# Minibinder variants against an SCP domain-containing protein

The binder covered a mixed surface of its target, an SCP domain-containing protein: an exposed strand edge, neighbouring loops rich in polar residues, and parts of helices bearing charged side chains.

Target sequence: MSCKKGTDDSPGTNDPPVLSTATNINNETLLKLVNDTRLAGCNCGTTVMPPFGALAWSPNLGAAAIGHSKYMASIKTLTHTSANGDNVGARVKATGYNWTSVGENTAVGQSTEVQVFNDWIKSEDHCKNIMNANFKEMGAAKTDNYWVQVFAAK

Starting binder, 78 residues: MKEVPIKVIVNDKQLKEVNKEIENKFDPENKMLPSGPKLNLKGKNKNGEDLYLLEIPVDKKDKKDAEKEAEKIVKRLQ

All structures and effects on binding described here were computed, not measured. Each trial was compared with the template, the best design up to that point.

## Trial 1: serine in place of Asn19

Serine in place of Asn19 gave a large predicted gain and entered the template. In the binder's first helix, asparagine had only grazed target His80, Thr81 and Asn87, whereas serine hydrogen-bonded to Asn87. The shorter side chain probably placed its polar group better, outweighing the contacts that binder Met32 and Leu33 lost with target His126.

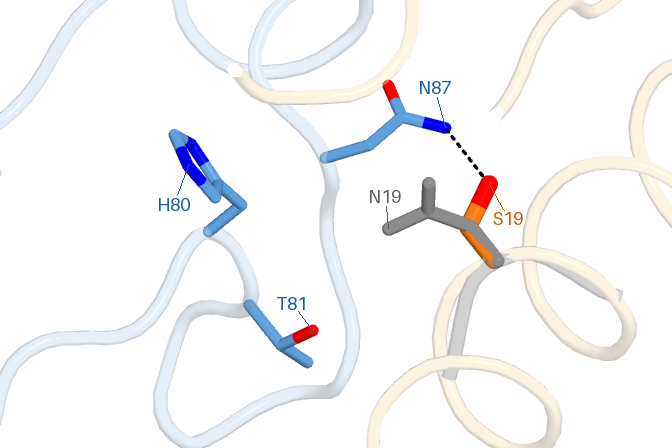
Serine (orange) in place of Asn19 (gray), with target His80, Thr81 and Asn87 in blue. In every panel, a dashed line is a polar contact in that particular model; only those that persist from model to model count as bonds in the text.

## Trial 2: glutamine in place of Glu23

Glutamine in place of Glu23, in the same helix, scored far below the template. The amide kept hydrogen bonds to target Thr79 and Thr81, but no longer rested against Thr79 or bonded to the His80 backbone. Those losses may have mattered in this template.

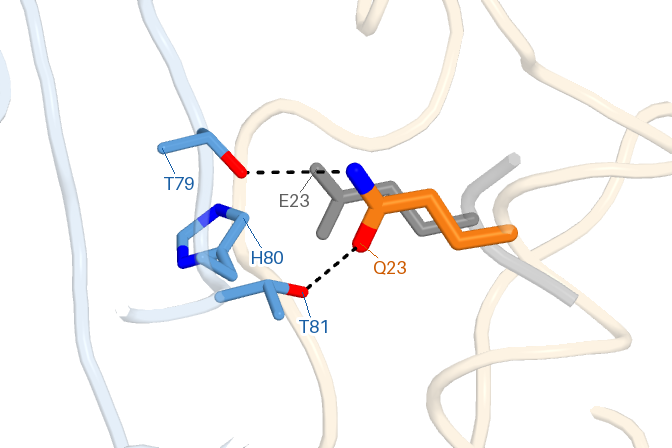
Glutamine in place of Glu23, beside target Thr79, His80 and Thr81.

## Trial 3: alanine in place of Lys2, leucine in place of Glu3

With alanine in place of Lys2 and leucine in place of Glu3, predicted binding improved, and both were kept. Loop position 2 had no stable target contact either way. On the first strand, Glu3 had held its negative charge near target Asp125; leucine lay against that residue, and binder Ser35 gained hydrogen bonds to it. Relief of repulsion is plausible, though neither replacement was tested alone.

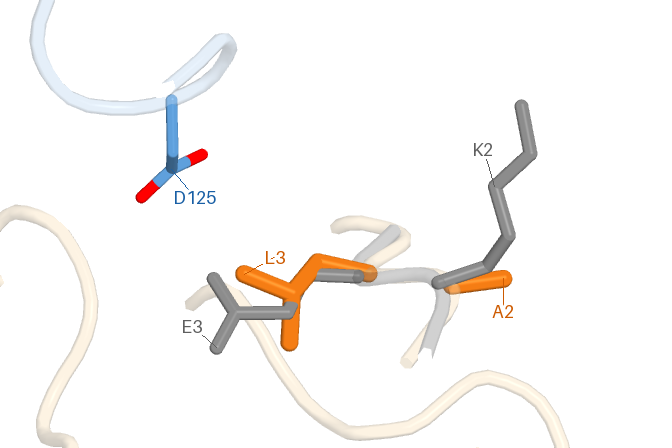
Leucine in place of Glu3 and alanine in place of Lys2, with target Asp125.

## Trial 4: proline in place of Leu41

The modelled interaction became much weaker with proline in place of Leu41. This second-strand leucine had paired backbone to backbone with target Thr100. Proline touched target Trp99 and Thr100 but lost that hydrogen bond, probably because it lacks an amide hydrogen and fits strands poorly.

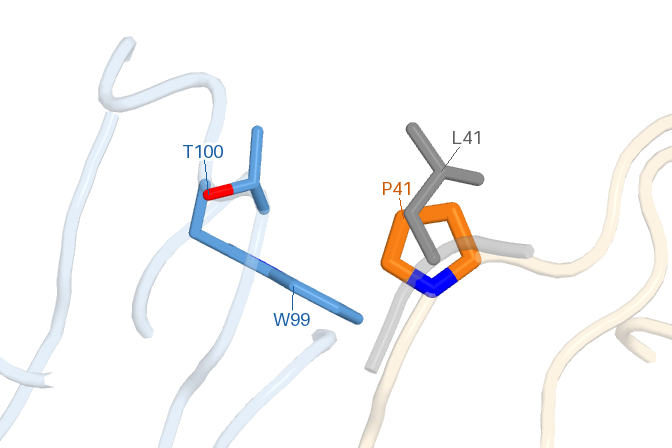
Proline in place of Leu41, near target Trp99 and Thr100.

## Trial 5: lysine in place of Ser35

Lysine in place of Ser35 sharply reduced predicted binding. The loop serine had nestled against target Asp125 and His126, bonding to both through its backbone and to Asp125 through its hydroxyl. The variant could not be placed reliably, so crowding by lysine remains a conjecture.

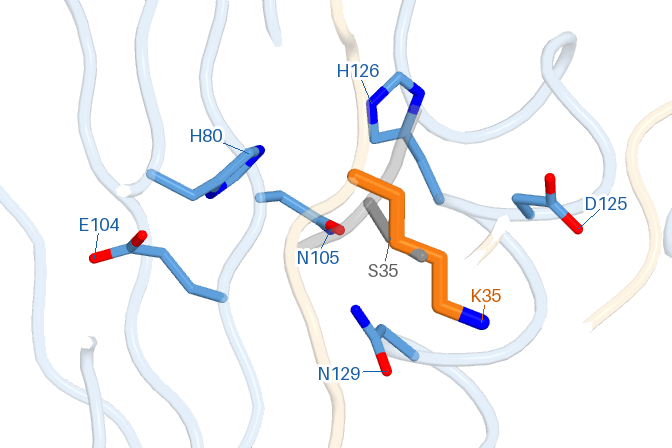
Lysine in place of Ser35, with target His80, Glu104, Asp125 and His126.

## Trial 6: methionine in place of Lys20, histidine in place of Asn40

Methionine in place of Lys20, together with histidine in place of Asn40, brought a large predicted loss. On the first helix, methionine gave up lysine's contact with target Thr81, while on the second strand histidine preserved the hydrogen bond to target Ser101. Binder Glu23 also disengaged from target Thr79. Neither replacement can be blamed individually.

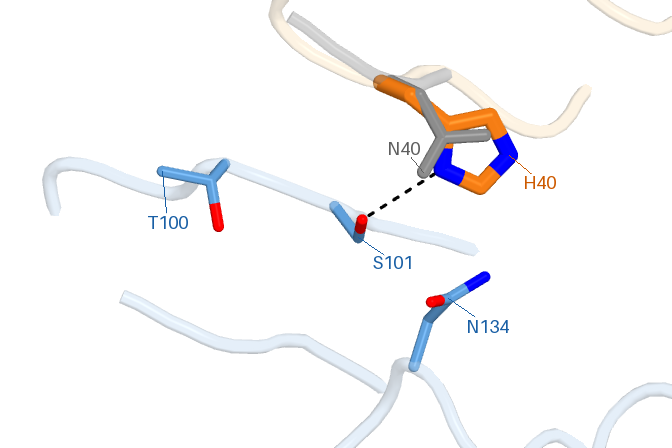
Histidine in place of Asn40, near target Thr100, Ser101 and Asn134.

## Trial 7: isoleucine in place of Pro57

Isoleucine in place of Pro57 scored above the template and was carried forward. Proline, in the third strand, had scarcely reached target Asp125. Isoleucine settled against it as binder Leu3 lost that contact, and binder Asp12 gained a salt bridge to target Lys93. A beta-branched residue may have suited both the strand and the available space.

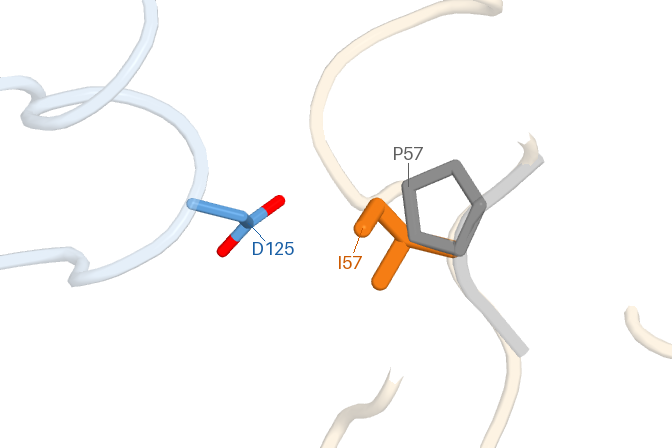
Isoleucine in place of Pro57, beside target Asp125.

## Trial 8: methionine in place of Glu23, threonine in place of Asn40

The variant with methionine in place of Glu23 and threonine in place of Asn40 was expected to be a much weaker binder. Nonpolar methionine lost the hydrogen bonds to target Thr79, His80 and Thr81, and threonine lost the bond to target Ser101. Either replacement, or both, could have been responsible.

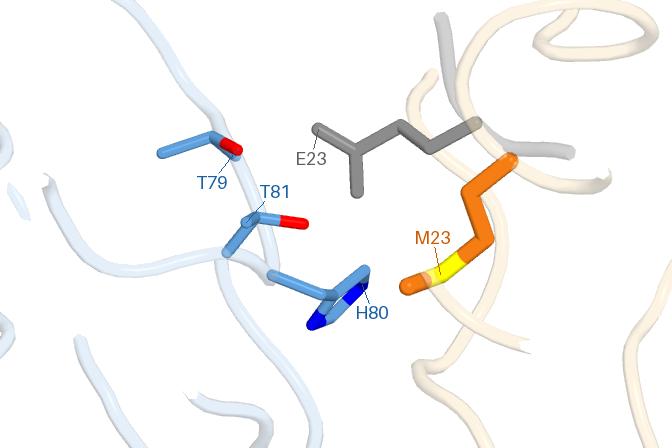
Methionine in place of Glu23, with target Thr79, His80 and Thr81.

## Trial 9: arginine in place of Lys16

Predicted binding was reduced by arginine in place of Lys16, in the first helix. Like lysine, arginine bonded to the backbone of target Asn84, lay against Gly85 and formed a salt bridge with Asp86, so local contacts did not explain the result. Elsewhere, binder Asp12 parted from target Lys93, and binder Asn30 from target Thr77 and Leu78.

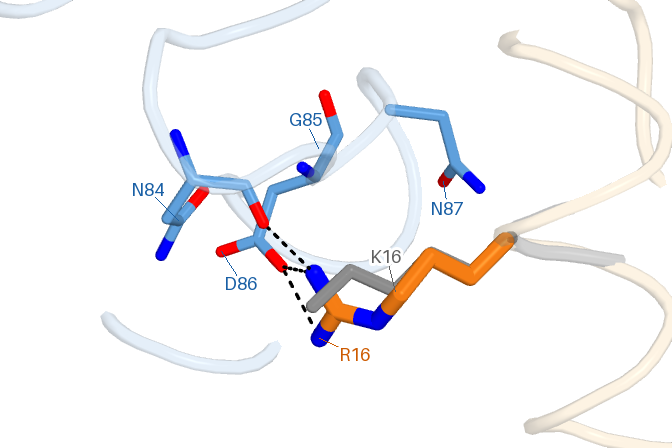
Arginine in place of Lys16, near target Asn84, Gly85, Asp86 and Asn87.

## Trial 10: histidine in place of Lys16

Histidine in place of Lys16 scored far below the template. It still touched target Gly85 but lost the Asp86 salt bridge and the Asn84 hydrogen bond. Being shorter and mostly neutral may explain why it fared worse than arginine.

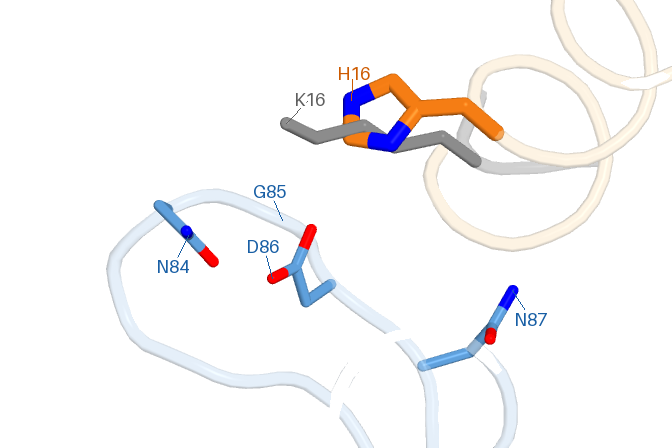
Histidine in place of Lys16, near target Asn84, Gly85, Asp86 and Asn87.

## Trial 11: glutamine in place of Tyr52

A large predicted loss followed from glutamine in place of Tyr52. From the third strand, tyrosine had hydrogen-bonded to target Lys93 and leaned on target Trp99. Glutamine presumably could not stand in for both hydroxyl and ring, although its modelled position was too uncertain to confirm this.

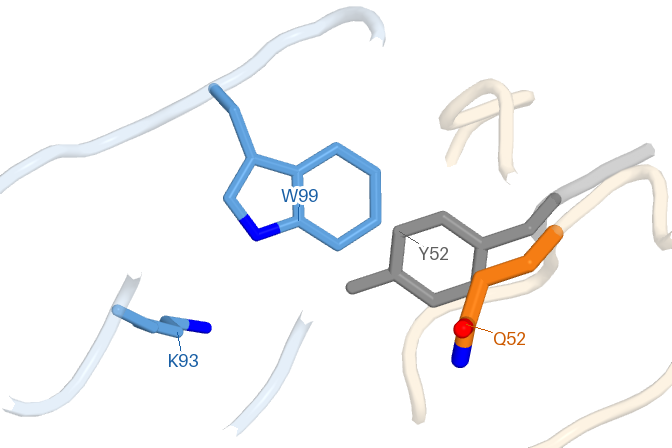
Glutamine in place of Tyr52, with target Lys93 and Trp99.

## Trial 12: histidine in place of Ser35

Histidine in place of Ser35 made the modelled interaction far weaker. As with lysine, no dependable arrangement emerged to compare with serine's hold on target Asp125 and His126. Together, these results suggested a site with little room for larger side chains.

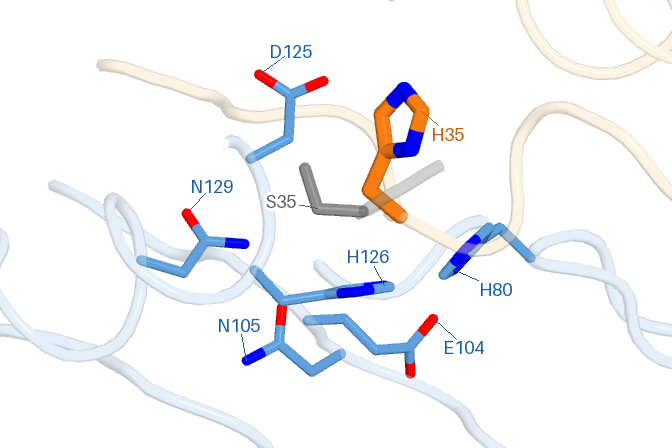
Histidine in place of Ser35, with target His80, Glu104, Asp125 and His126.

## Trial 13: tyrosine in place of Ile57

With tyrosine in place of Ile57, predicted binding was greatly reduced. Tyrosine still lay against target Asp125, but binder Asp12 and Asn30 lost their target contacts. The bulky ring may have shifted how the binder sat.

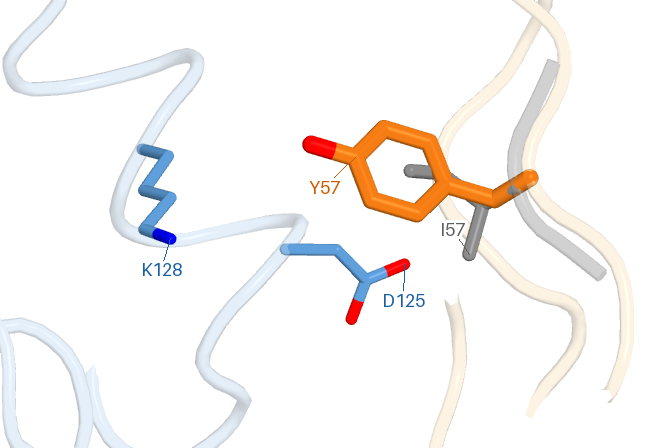
Tyrosine in place of Ile57, near target Asp125 and Lys128.

## Trial 14: arginine in place of Lys38

Arginine in place of Lys38, on the second strand, scored below the template. It retained lysine's contact with target Phe135 and added packing and a hydrogen bond with target Asn129. However, the binder's Asp12 salt bridge and its Asn30 bond to target Leu78 disappeared, possibly outweighing those additions.

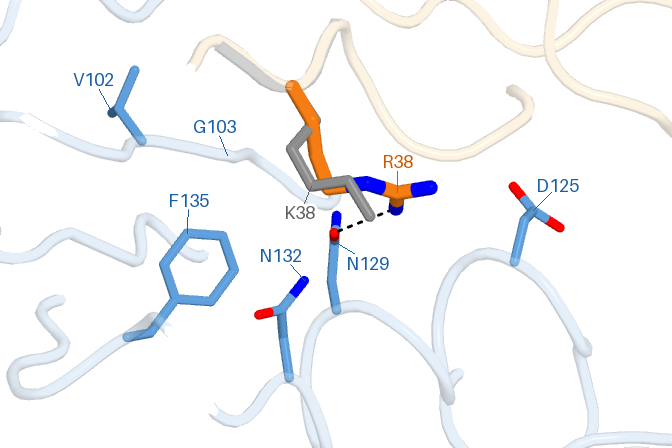
Arginine in place of Lys38, with target Asn129, Asn132 and Phe135.

## Trial 15: serine in place of Leu15

Serine in place of Leu15 strengthened the modelled interaction and joined the template. At this first-helix position, leucine's packing against target Asn87 gave way to a hydrogen bond from the binder backbone. Binder Lys16 left target Asn84 and Gly85 to lie against Asp86. The smaller residue perhaps let the helix fit this polar loop better.

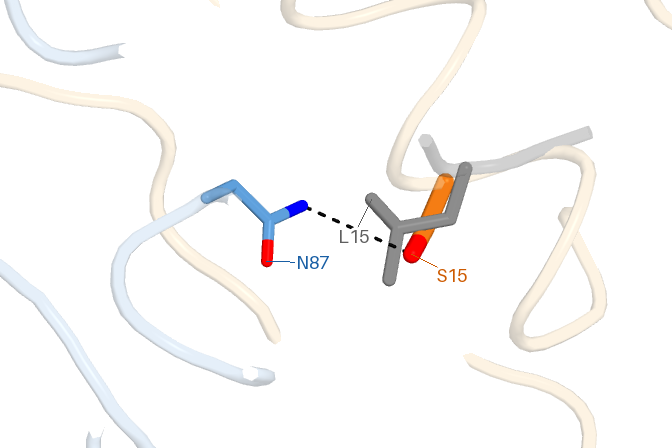
Serine in place of Leu15, beside target Asn87.

## Trial 16: arginine in place of Lys20, histidine in place of Glu23

Arginine in place of Lys20 and histidine in place of Glu23 left predicted binding essentially unchanged, and the template was retained. Neither new residue maintained the earlier contacts with the target loop from Thr79 to Thr81, while binder Asn40 gained a hydrogen bond to target Asn134. The contacts did not explain why this pair was tolerated.

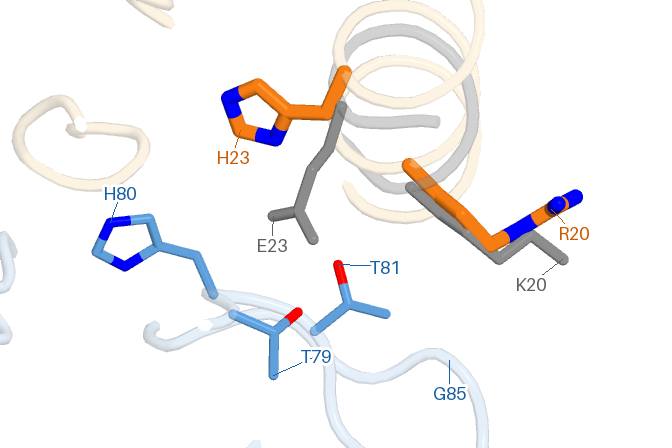
Histidine in place of Glu23 and arginine in place of Lys20, with target Thr79, His80, Thr81 and Gly85.

## The final design

The best design, from trial 15, scored far above the start and had a confidently predicted interface. It carried Ala2, Leu3, Ser15, Ser19 and Ile57.

Final sequence: MALVPIKVIVNDKQSKEVSKEIENKFDPENKMLPSGPKLNLKGKNKNGEDLYLLEIIVDKKDKKDAEKEAEKIVKRLQ

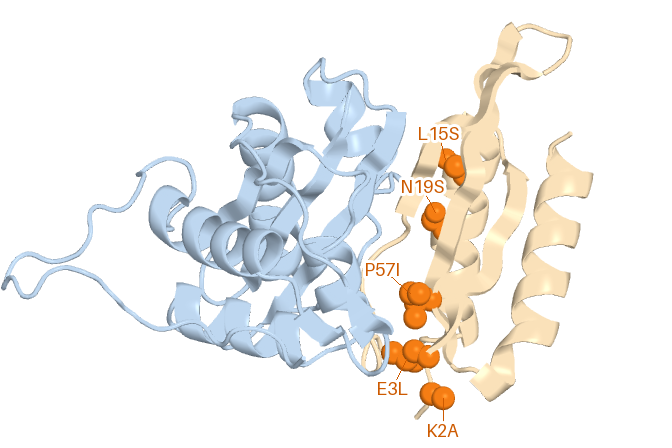
The final complex, with the target pale blue, the binder pale orange and side chains that differ from the start as orange spheres.

## What this target wants from a binder

The predictions favored backbone pairing of binder Gly36, Leu39 and Leu41 with target Glu104, Val102 and Thr100, supported by tyrosine at binder position 52 against target Lys93 and Trp99. Along the binder helix, they favored small polar residues at 15 and 19 facing target Asn87, and lysine at 16 for target Asp86. Glutamate at 23 was preferred to glutamine, though trial 16 suggested that its contacts were not indispensable. Near target Asp125, the preference was for serine at 35, isoleucine at 57 and possibly an uncharged residue at 3.

The predictions argued against proline at 41 or 57, large side chains at 35, tyrosine at 57, glutamine at 52, histidine at 16, and arginine at 16 or 38, even where it preserved or added local contacts.